User: The target is a four helix bundle protein from Bacteroidales.

Target sequence: MASRRLLKKSIKNISSELFNDCVLLHCTHPEKTSRSEELMQEILLLNVEYVKRINHTGKGSERQFYRKLRKEFVEKAIALSKTISEA

Starting nanobody: QVQLQESGGGLVQPGGSLRLSCAASGFTVSDYSMSWVRQAPGEGREWVSRISKFAGSTYYADSVKGRFTIARDNVKNTLYLLMDSLKSDDTAVYYCARIDVNFVRGFYSLYWGQGTQVTVSS

Structure prediction before any mutation:
């Protein structure tokens, strides 16, 4: 089972959780509709970007590359999560 | 048909505890992201807690961290909110919610229960 498949699934799951947070913001704060929609778009673009980078990984140190890429994504996801909670 | 029914609310003194239940029918609670949301009199709705369908990770609003615990019982198909160290600011109607998200297509569906009243008064 390829670690690429598992990494893509993890990224999708985390992105889905961030999207859930934006849905809650949207539904509980109608005055922030424009902001919650911007954040929803940001999450979708983040997911697309990282899946694209995983799909275009060259041969060689893939496991080390995927670990670095996962760490980078998680850092961005944490930053987005903070932004959503402060919006 | 999706149905959510909250129960377990009531009148309690500050510092007290309550356990809210959300009985679900028409779906399996572990297959969905489930949330508790509350609304105090004359206020907007406030998100309280969420349990993820992915690995069952739990999340809490800062106002309730360390005092509230979200849990689910997959055998009884029931979501719980265990509330400890209750304060007057926790007085609200508490709603259970299910969120269906298709983030690839950018849409969601939201299902609410009818709510259960929690009143914290000295």
């Amino acid at each position: 089972m390829a670690s690429r498949r598992l990494l893509k699934k993890s990224i999708k799951n985390i992105s889905s959780e961030l999207f859930n947070d934006c849905v809650l913001l949207h539904c509980t704060h109608p005055e922030k509709t424009s902001r919650s929609e911007e954040l929803m778009q940001e999450i979708l673009l983040l997911n697309v970007e990282y899946v694209k980078r995983i799909n275009h990984t060259g041969k060689g140190s893939e496991r080390q590359f995927y670990r670095k890429l996962r760490k980078e994504f998680v850092e961005k996801a944490i930053a987005l999560s903070k932004t959503i909670s402060e919006a | 048909q999706v149905q959510l029914q909250e129960s377990g609310g009531g009148l309690v003194q500050p510092g007290g505890s309550l356990r809210l239940s959300c009985a679900a029918s028409g779906f399996t609670v572990s297959d969905y992201s489930m949330s508790w949301v509350r609304q105090a009199p004359g206020e907007g709705r406030e998100w309280v807690s969420r349990i993820s369908k992915f690995a069952g990770s739990t999340y809490y609003a800062d106002s309730v961290k360390g005092r509230f615990t979200i849990a689910r019982d997959n055998v009884k198909n029931t979501l719980y909110l265990l509330m400890d160290s209750l304060k007057s600011d926790d007085t609200a109607v508490y709603y259970c919610a299910r969120i269906d998200v298709n983030f690839v297509r950018g849409f969601y569906s939201l299902y609410w229960g009818q709510g259960t009243q929690v009143t914290v008064s000295s």

Reply: Every structure and outcome here is a computed prediction, with no experimental confirmation.

User: Numbering each chain sequentially, the first trial is S52->Y in the nanobody's CDR2. What happens?

Reply: Computed binding is essentially unchanged. Neither version has a reliable placement on the target, so there are no contacts to compare. The starting design remains the current lead.

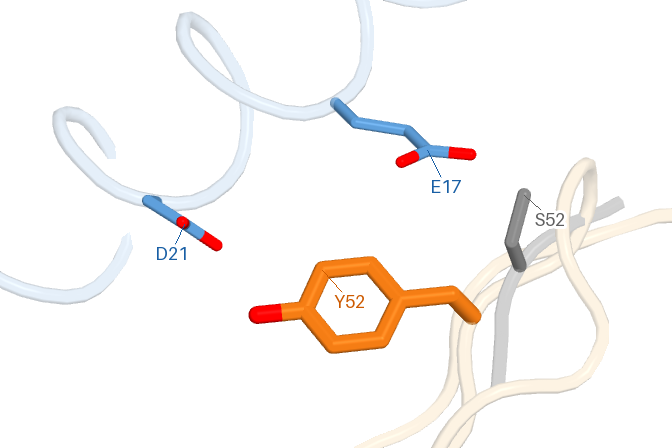
S52->Y near target E17 and D21, with the old side chain gray, the new one orange and target residues blue. Only one of the repeated predictions is pictured each time, with dashes for its possible hydrogen bonds; a bond that most other predictions lack is treated as absent in the text.

User: What about S52->Y together with F103->I and F107->S in CDR3?

Reply: The modelled interface improves greatly, and this becomes the current lead. The nanobody now adopts a defined position. Y52 lies against target E17 and D21, hydrogen bonding to D21. I103 nestles among target K12, S15, S16, F19, L44 and N47, while S107 grazes F19. Since Y52 alone makes no difference, at least one CDR3 mutation is needed, perhaps because a bulky phenylalanine keeps the loop from settling against the helices.

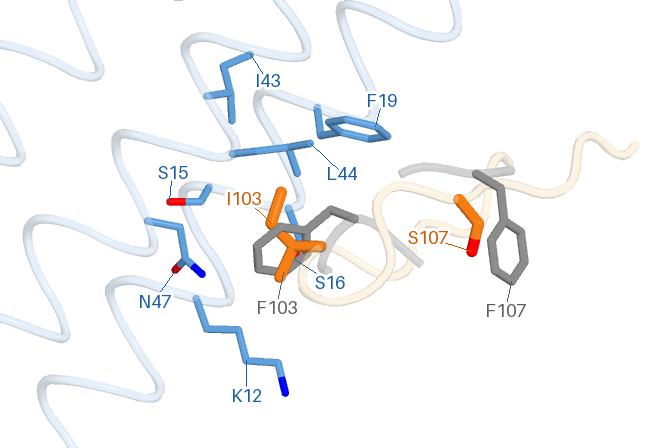
F103->I and F107->S with target residues including S16, F19, L44 and N47.

User: How does S107->K fare?

Reply: It is predicted to be tolerated, without gain, so the current lead keeps S107. Serine's light touch on target F19 disappears and lysine finds no lasting partner, suggesting that this position contributes little directly.

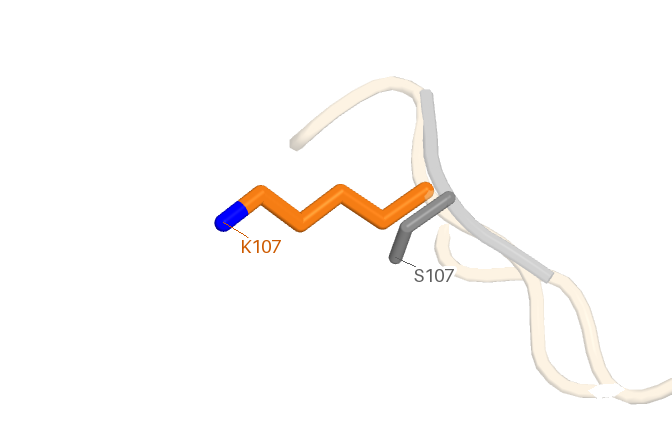
S107->K, with no target residue close enough to draw.

User: And F54->S in CDR2 with G106->W in CDR3?

Reply: Predicted affinity decreases, and both are dropped. F54 has no stable contact, while S54 brushes target E17. G106 only skims target F19 and L44, whereas W106 presses against both, plus M40 and Q41. However, binder I103 loses target K12 and S16 while gaining I43. The large ring may displace the loop, though the two mutations are not separated.

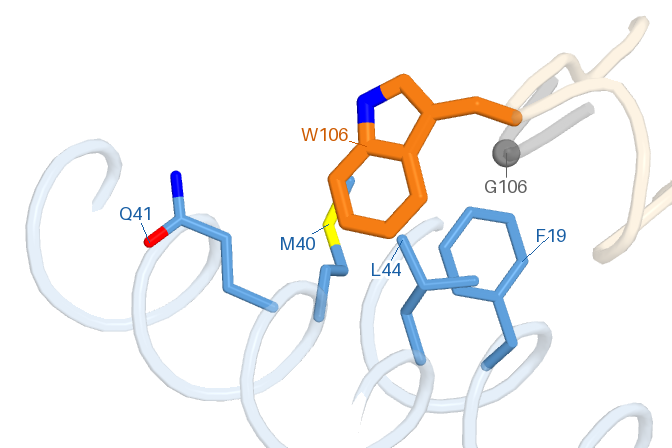
G106->W beside target F19, M40, Q41 and L44.

User: What does Y108->F do in CDR3?

Reply: Computed binding holds level, and Y108 stays. Phenylalanine keeps the contact with target V23 and adds M40. Elsewhere, binder R50 gains target L24 and binder I103 loses target S16. The tyrosine hydroxyl appears dispensable on this hydrophobic patch.

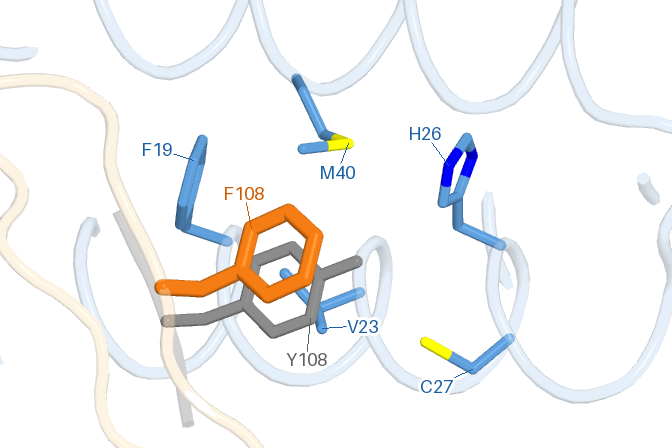
Y108->F among target F19, V23, H26, C27 and M40.

User: Suppose K53->R in CDR2 is paired with Y108->P.

Reply: The modelled interface deteriorates sharply, and the pair is discarded. In the current lead, K53 just reaches target E17 and Y108 rests on target V23, but the variant has no dependable placement. Arginine keeps the charge, whereas proline removes the aromatic ring and constrains the backbone, making it the likelier, though unproven, cause.

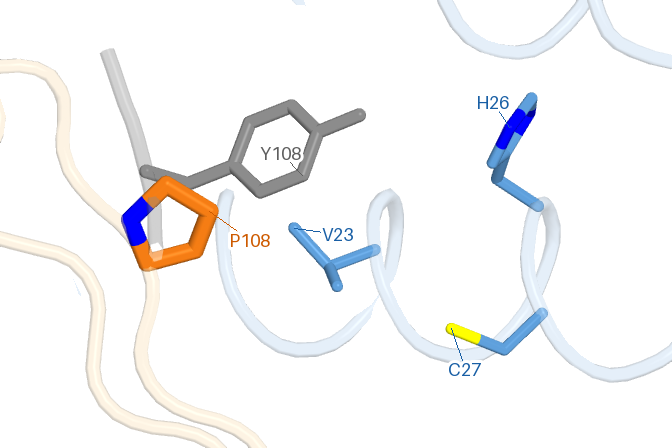
Y108->P near target V23, H26 and C27.

User: What if K53->R comes with G106->F and Y108->R?

Reply: This is predicted to be severely damaging, so none is kept. No clear binding position remains. Charge beside hydrophobic target V23, or bulk where glycine skims target F19 and L44, could each be responsible.

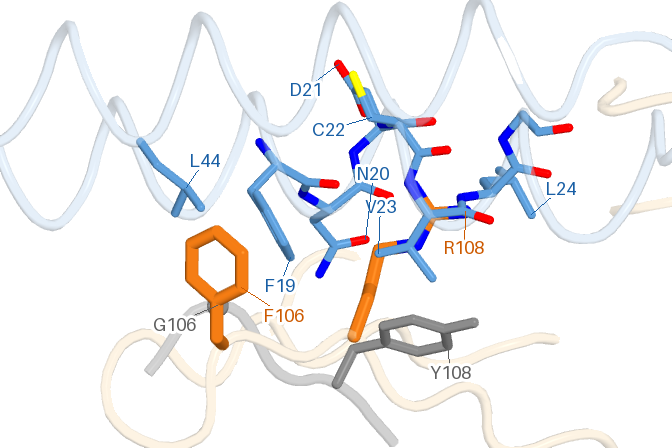
G106->F and Y108->R laid onto the current lead's pose, near target F19, V23, L24 and L44.

User: How about S33->I in CDR1 with L110->D in CDR3?

Reply: Predicted affinity increases, and both mutations enter the current lead. Position 33 trades a hydrogen bond to target E17 for packing against target N20. D110 lies against target C27, as leucine does, and binder Y108 gains target H26 and M40. Closer packing may explain the gain, but neither mutation can be credited alone.

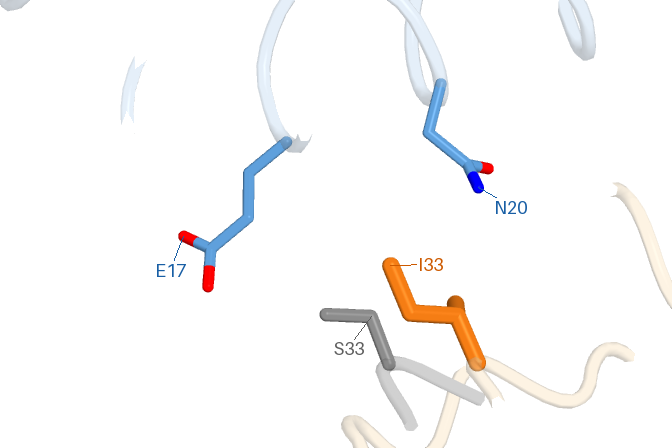
S33->I beside target E17 and N20.

User: What follows from Y52->E?

Reply: Computed binding goes down steeply, so Y52 stays. Tyrosine lies against target E17 and hydrogen bonds to D21, while glutamate holds no contact, plausibly because those acidic residues repel it. The losses spread: binder R50 loses its hydrogen bond to target N20, binder I99 its packing there, and binder D110 its contact with target C27.

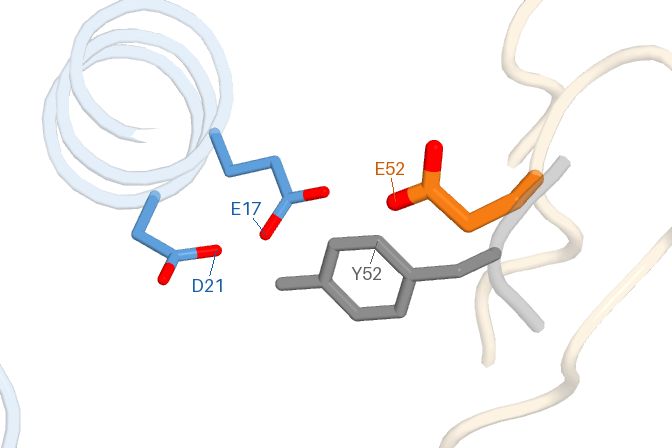
Y52->E near target E17 and D21.

User: And I99->H, in CDR3?

Reply: It is predicted to impair binding greatly and is not retained. I99 sits against target N20, V23 and L24, with a backbone hydrogen bond to N20. With histidine, the nanobody cannot be placed reliably. A flat, polar ring probably fits poorly where a branched hydrocarbon meets the helix.

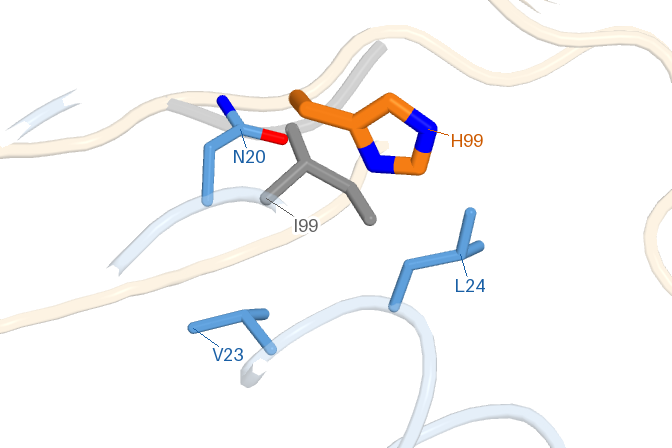
I99->H laid onto the current lead's pose, with target N20, V23 and L24.

User: What is the effect of R50->Y in CDR2?

Reply: Predicted affinity decreases sharply, leaving the current lead in place. R50 forms a salt bridge with target D21, hydrogen bonds to N20 and lies along N20 and L24. Tyrosine cannot supply the positive charge, which may be why the variant finds no settled position.

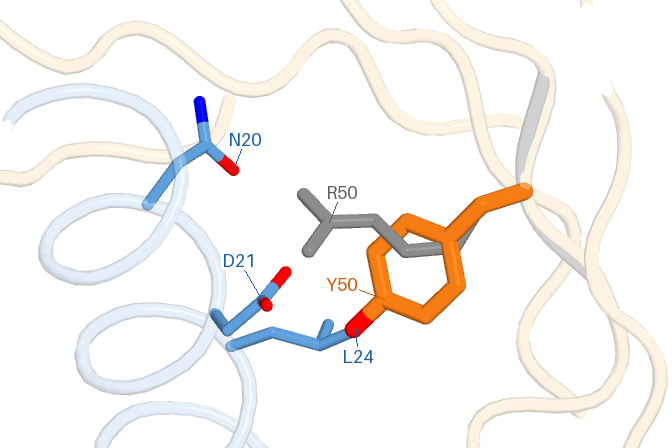
R50->Y laid onto the current lead's pose, with target N20, D21 and L24.

User: How do R50->N, Y52->S and I99->T behave together?

Reply: The modelled interface deteriorates badly, and all are rejected. No trustworthy arrangement emerges. Each side chain becomes smaller, presumably giving up reach to target D21 and packing around E17, V23 and L24, although their shares are unknown.

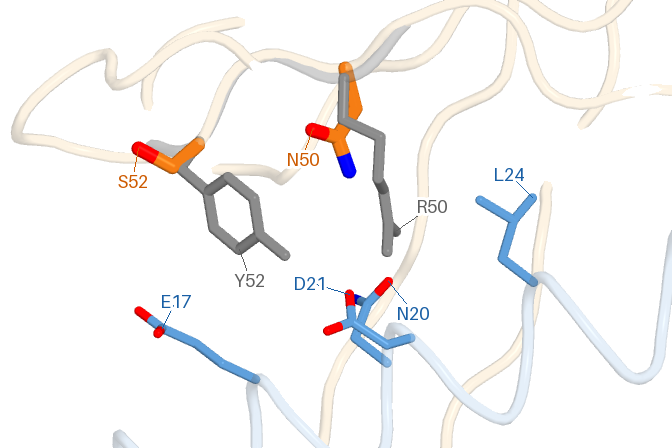
R50->N and Y52->S laid onto the current lead's pose, with target E17, N20, D21 and L24.

User: What about I99->N, G106->A and S107->D?

Reply: Computed binding goes far down, so the current lead stands. The variant's placement is uncertain. G106 and S107 touch the target only lightly, so losing I99's hydrophobic contact with target V23 and L24 is a reasonable suspect, though changes in loop shape or charge may contribute.

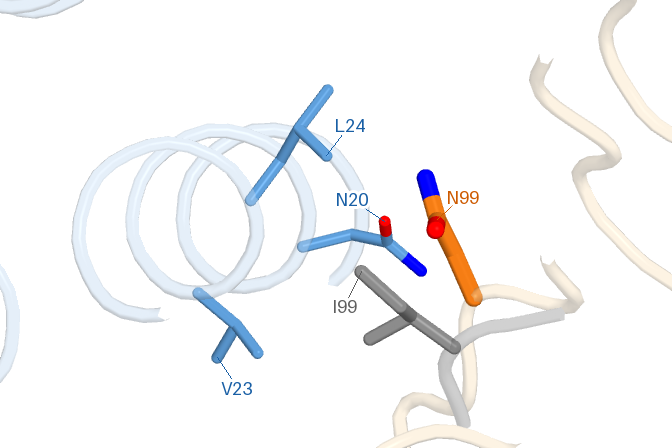
I99->N laid onto the current lead's pose, beside target N20, V23 and L24.

User: And Y52->A with I99->L and G106->R?

Reply: The combination is predicted to be highly damaging and is set aside. It yields no convincing placement. Alanine cannot make tyrosine's hydrogen bond to target D21, leucine alters the branching against target V23 and L24, and arginine adds bulk and charge near target F19. Whether leucine alone would be tolerated stays open.

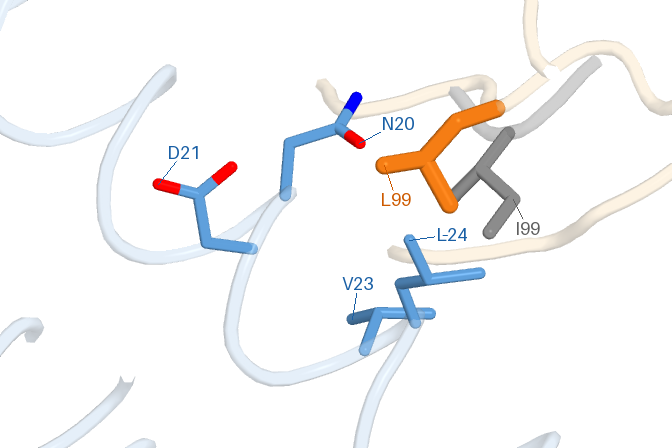
I99->L laid onto the current lead's pose, beside target N20, D21, V23 and L24.

User: What happens with Y52->S and D110->A?

Reply: Predicted affinity decreases, and neither is carried forward. S52 hydrogen bonds to target E17, but tyrosine's packing and its bond to D21 are gone. A110 lacks aspartate's contact with target C27. Binder R50 also loses its hydrogen bond to target N20, and binder Y108 loses target H26 and M40. Together, the smaller side chains seem to loosen the interface.

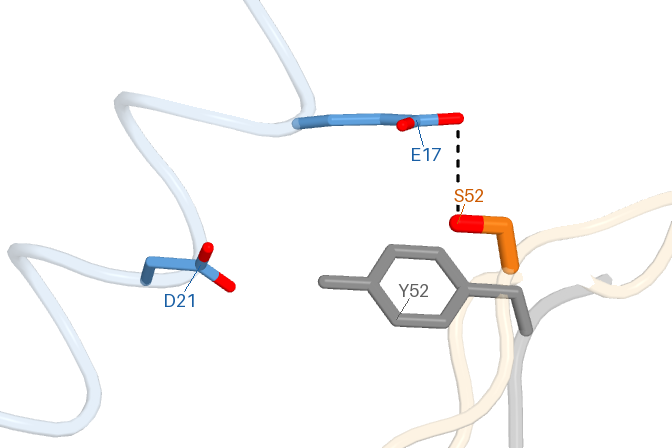
Y52->S near target E17 and D21.

User: How does S35->I in CDR1 fare alongside R50->H?

Reply: The pair is predicted to impair binding severely, so the current lead is unchanged. S35 lightly touches target L24, but the variant is too uncertainly placed to assign contacts. Histidine, shorter than arginine and mostly neutral, probably cannot maintain the salt bridge to target D21. Isoleucine's own effect is unresolved.

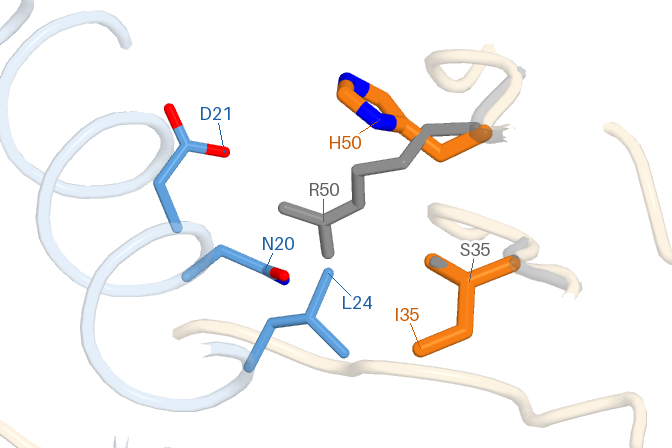
R50->H and S35->I laid onto the current lead's pose, with target N20, D21 and L24.

User: What about R50->L alone?

Reply: Computed binding goes down heavily, and R50 stays. Again there is no well-defined complex. Leucine could suit target L24 but offers neither the hydrogen bond to N20 nor the salt bridge to D21, suggesting that hydrophobicity is insufficient here.

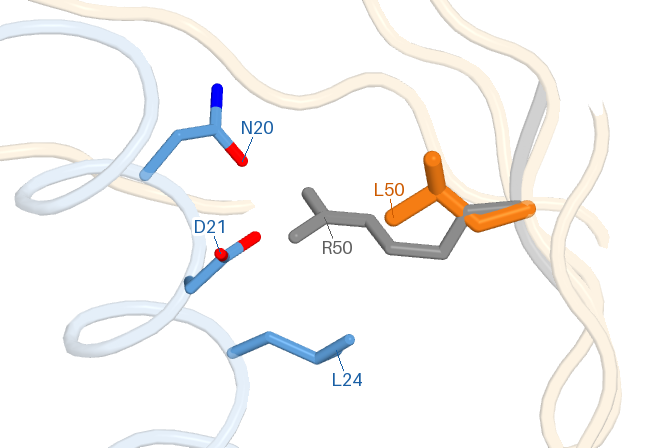
R50->L laid onto the current lead's pose, near target N20, D21 and L24.

User: And S35->T?

Reply: It is predicted to be advantageous and joins the current lead. Serine's glancing contact with target L24 becomes firm packing. Threonine keeps the hydroxyl and adds a methyl group, which probably fills a small gap beside the leucine.

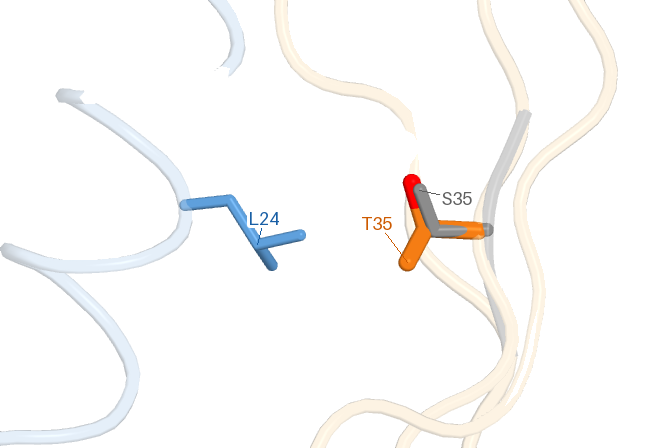
S35->T beside target L24.

User: Which design ranks highest, and what does this target want from a binder?

Reply: The best carries S33->I, S35->T, S52->Y, F103->I, F107->S and L110->D, with a confidently modelled interface and far better predicted binding than the start.

Final nanobody: QVQLQESGGGLVQPGGSLRLSCAASGFTVSDYIMTWVRQAPGEGREWVSRIYKFAGSTYYADSVKGRFTIARDNVKNTLYLLMDSLKSDDTAVYYCARIDVNIVRGSYSDYWGQGTQVTVSS

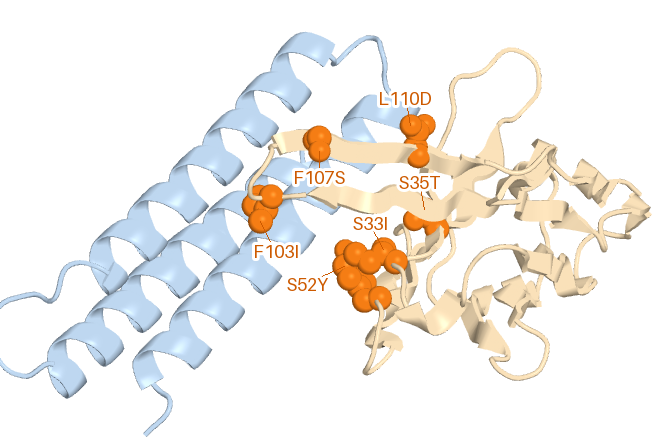
The final complex, with the target pale blue, the binder pale orange and side chains differing from the start as orange spheres.

The predictions favor long side chains that donate hydrogen bonds to the target's polar patch of E17, N20 and D21: arginine at binder position 50, which also supplies a salt bridge, and tyrosine at 52.

Alongside, they favor branched side chains against the helices. Binder I99 covers target N20, V23 and L24, while binder V101 and I103 meet target S16 and F19, with I103 extending to L44. Binder I33 and T35 rest on target N20 and L24 respectively. Position 108 suits tyrosine or phenylalanine over target V23 and M40. Binder D110 adds contact with target C27, framework W47 with target L24, and framework V37 and R45 with target T28.

The predictions argue against replacing binder R50, putting an acid at 52 or making 99 polar. Less certainly, since those mutations come in combinations, they disfavor bulk at 106, losing the aromatic ring at 108 and having phenylalanine at both 103 and 107.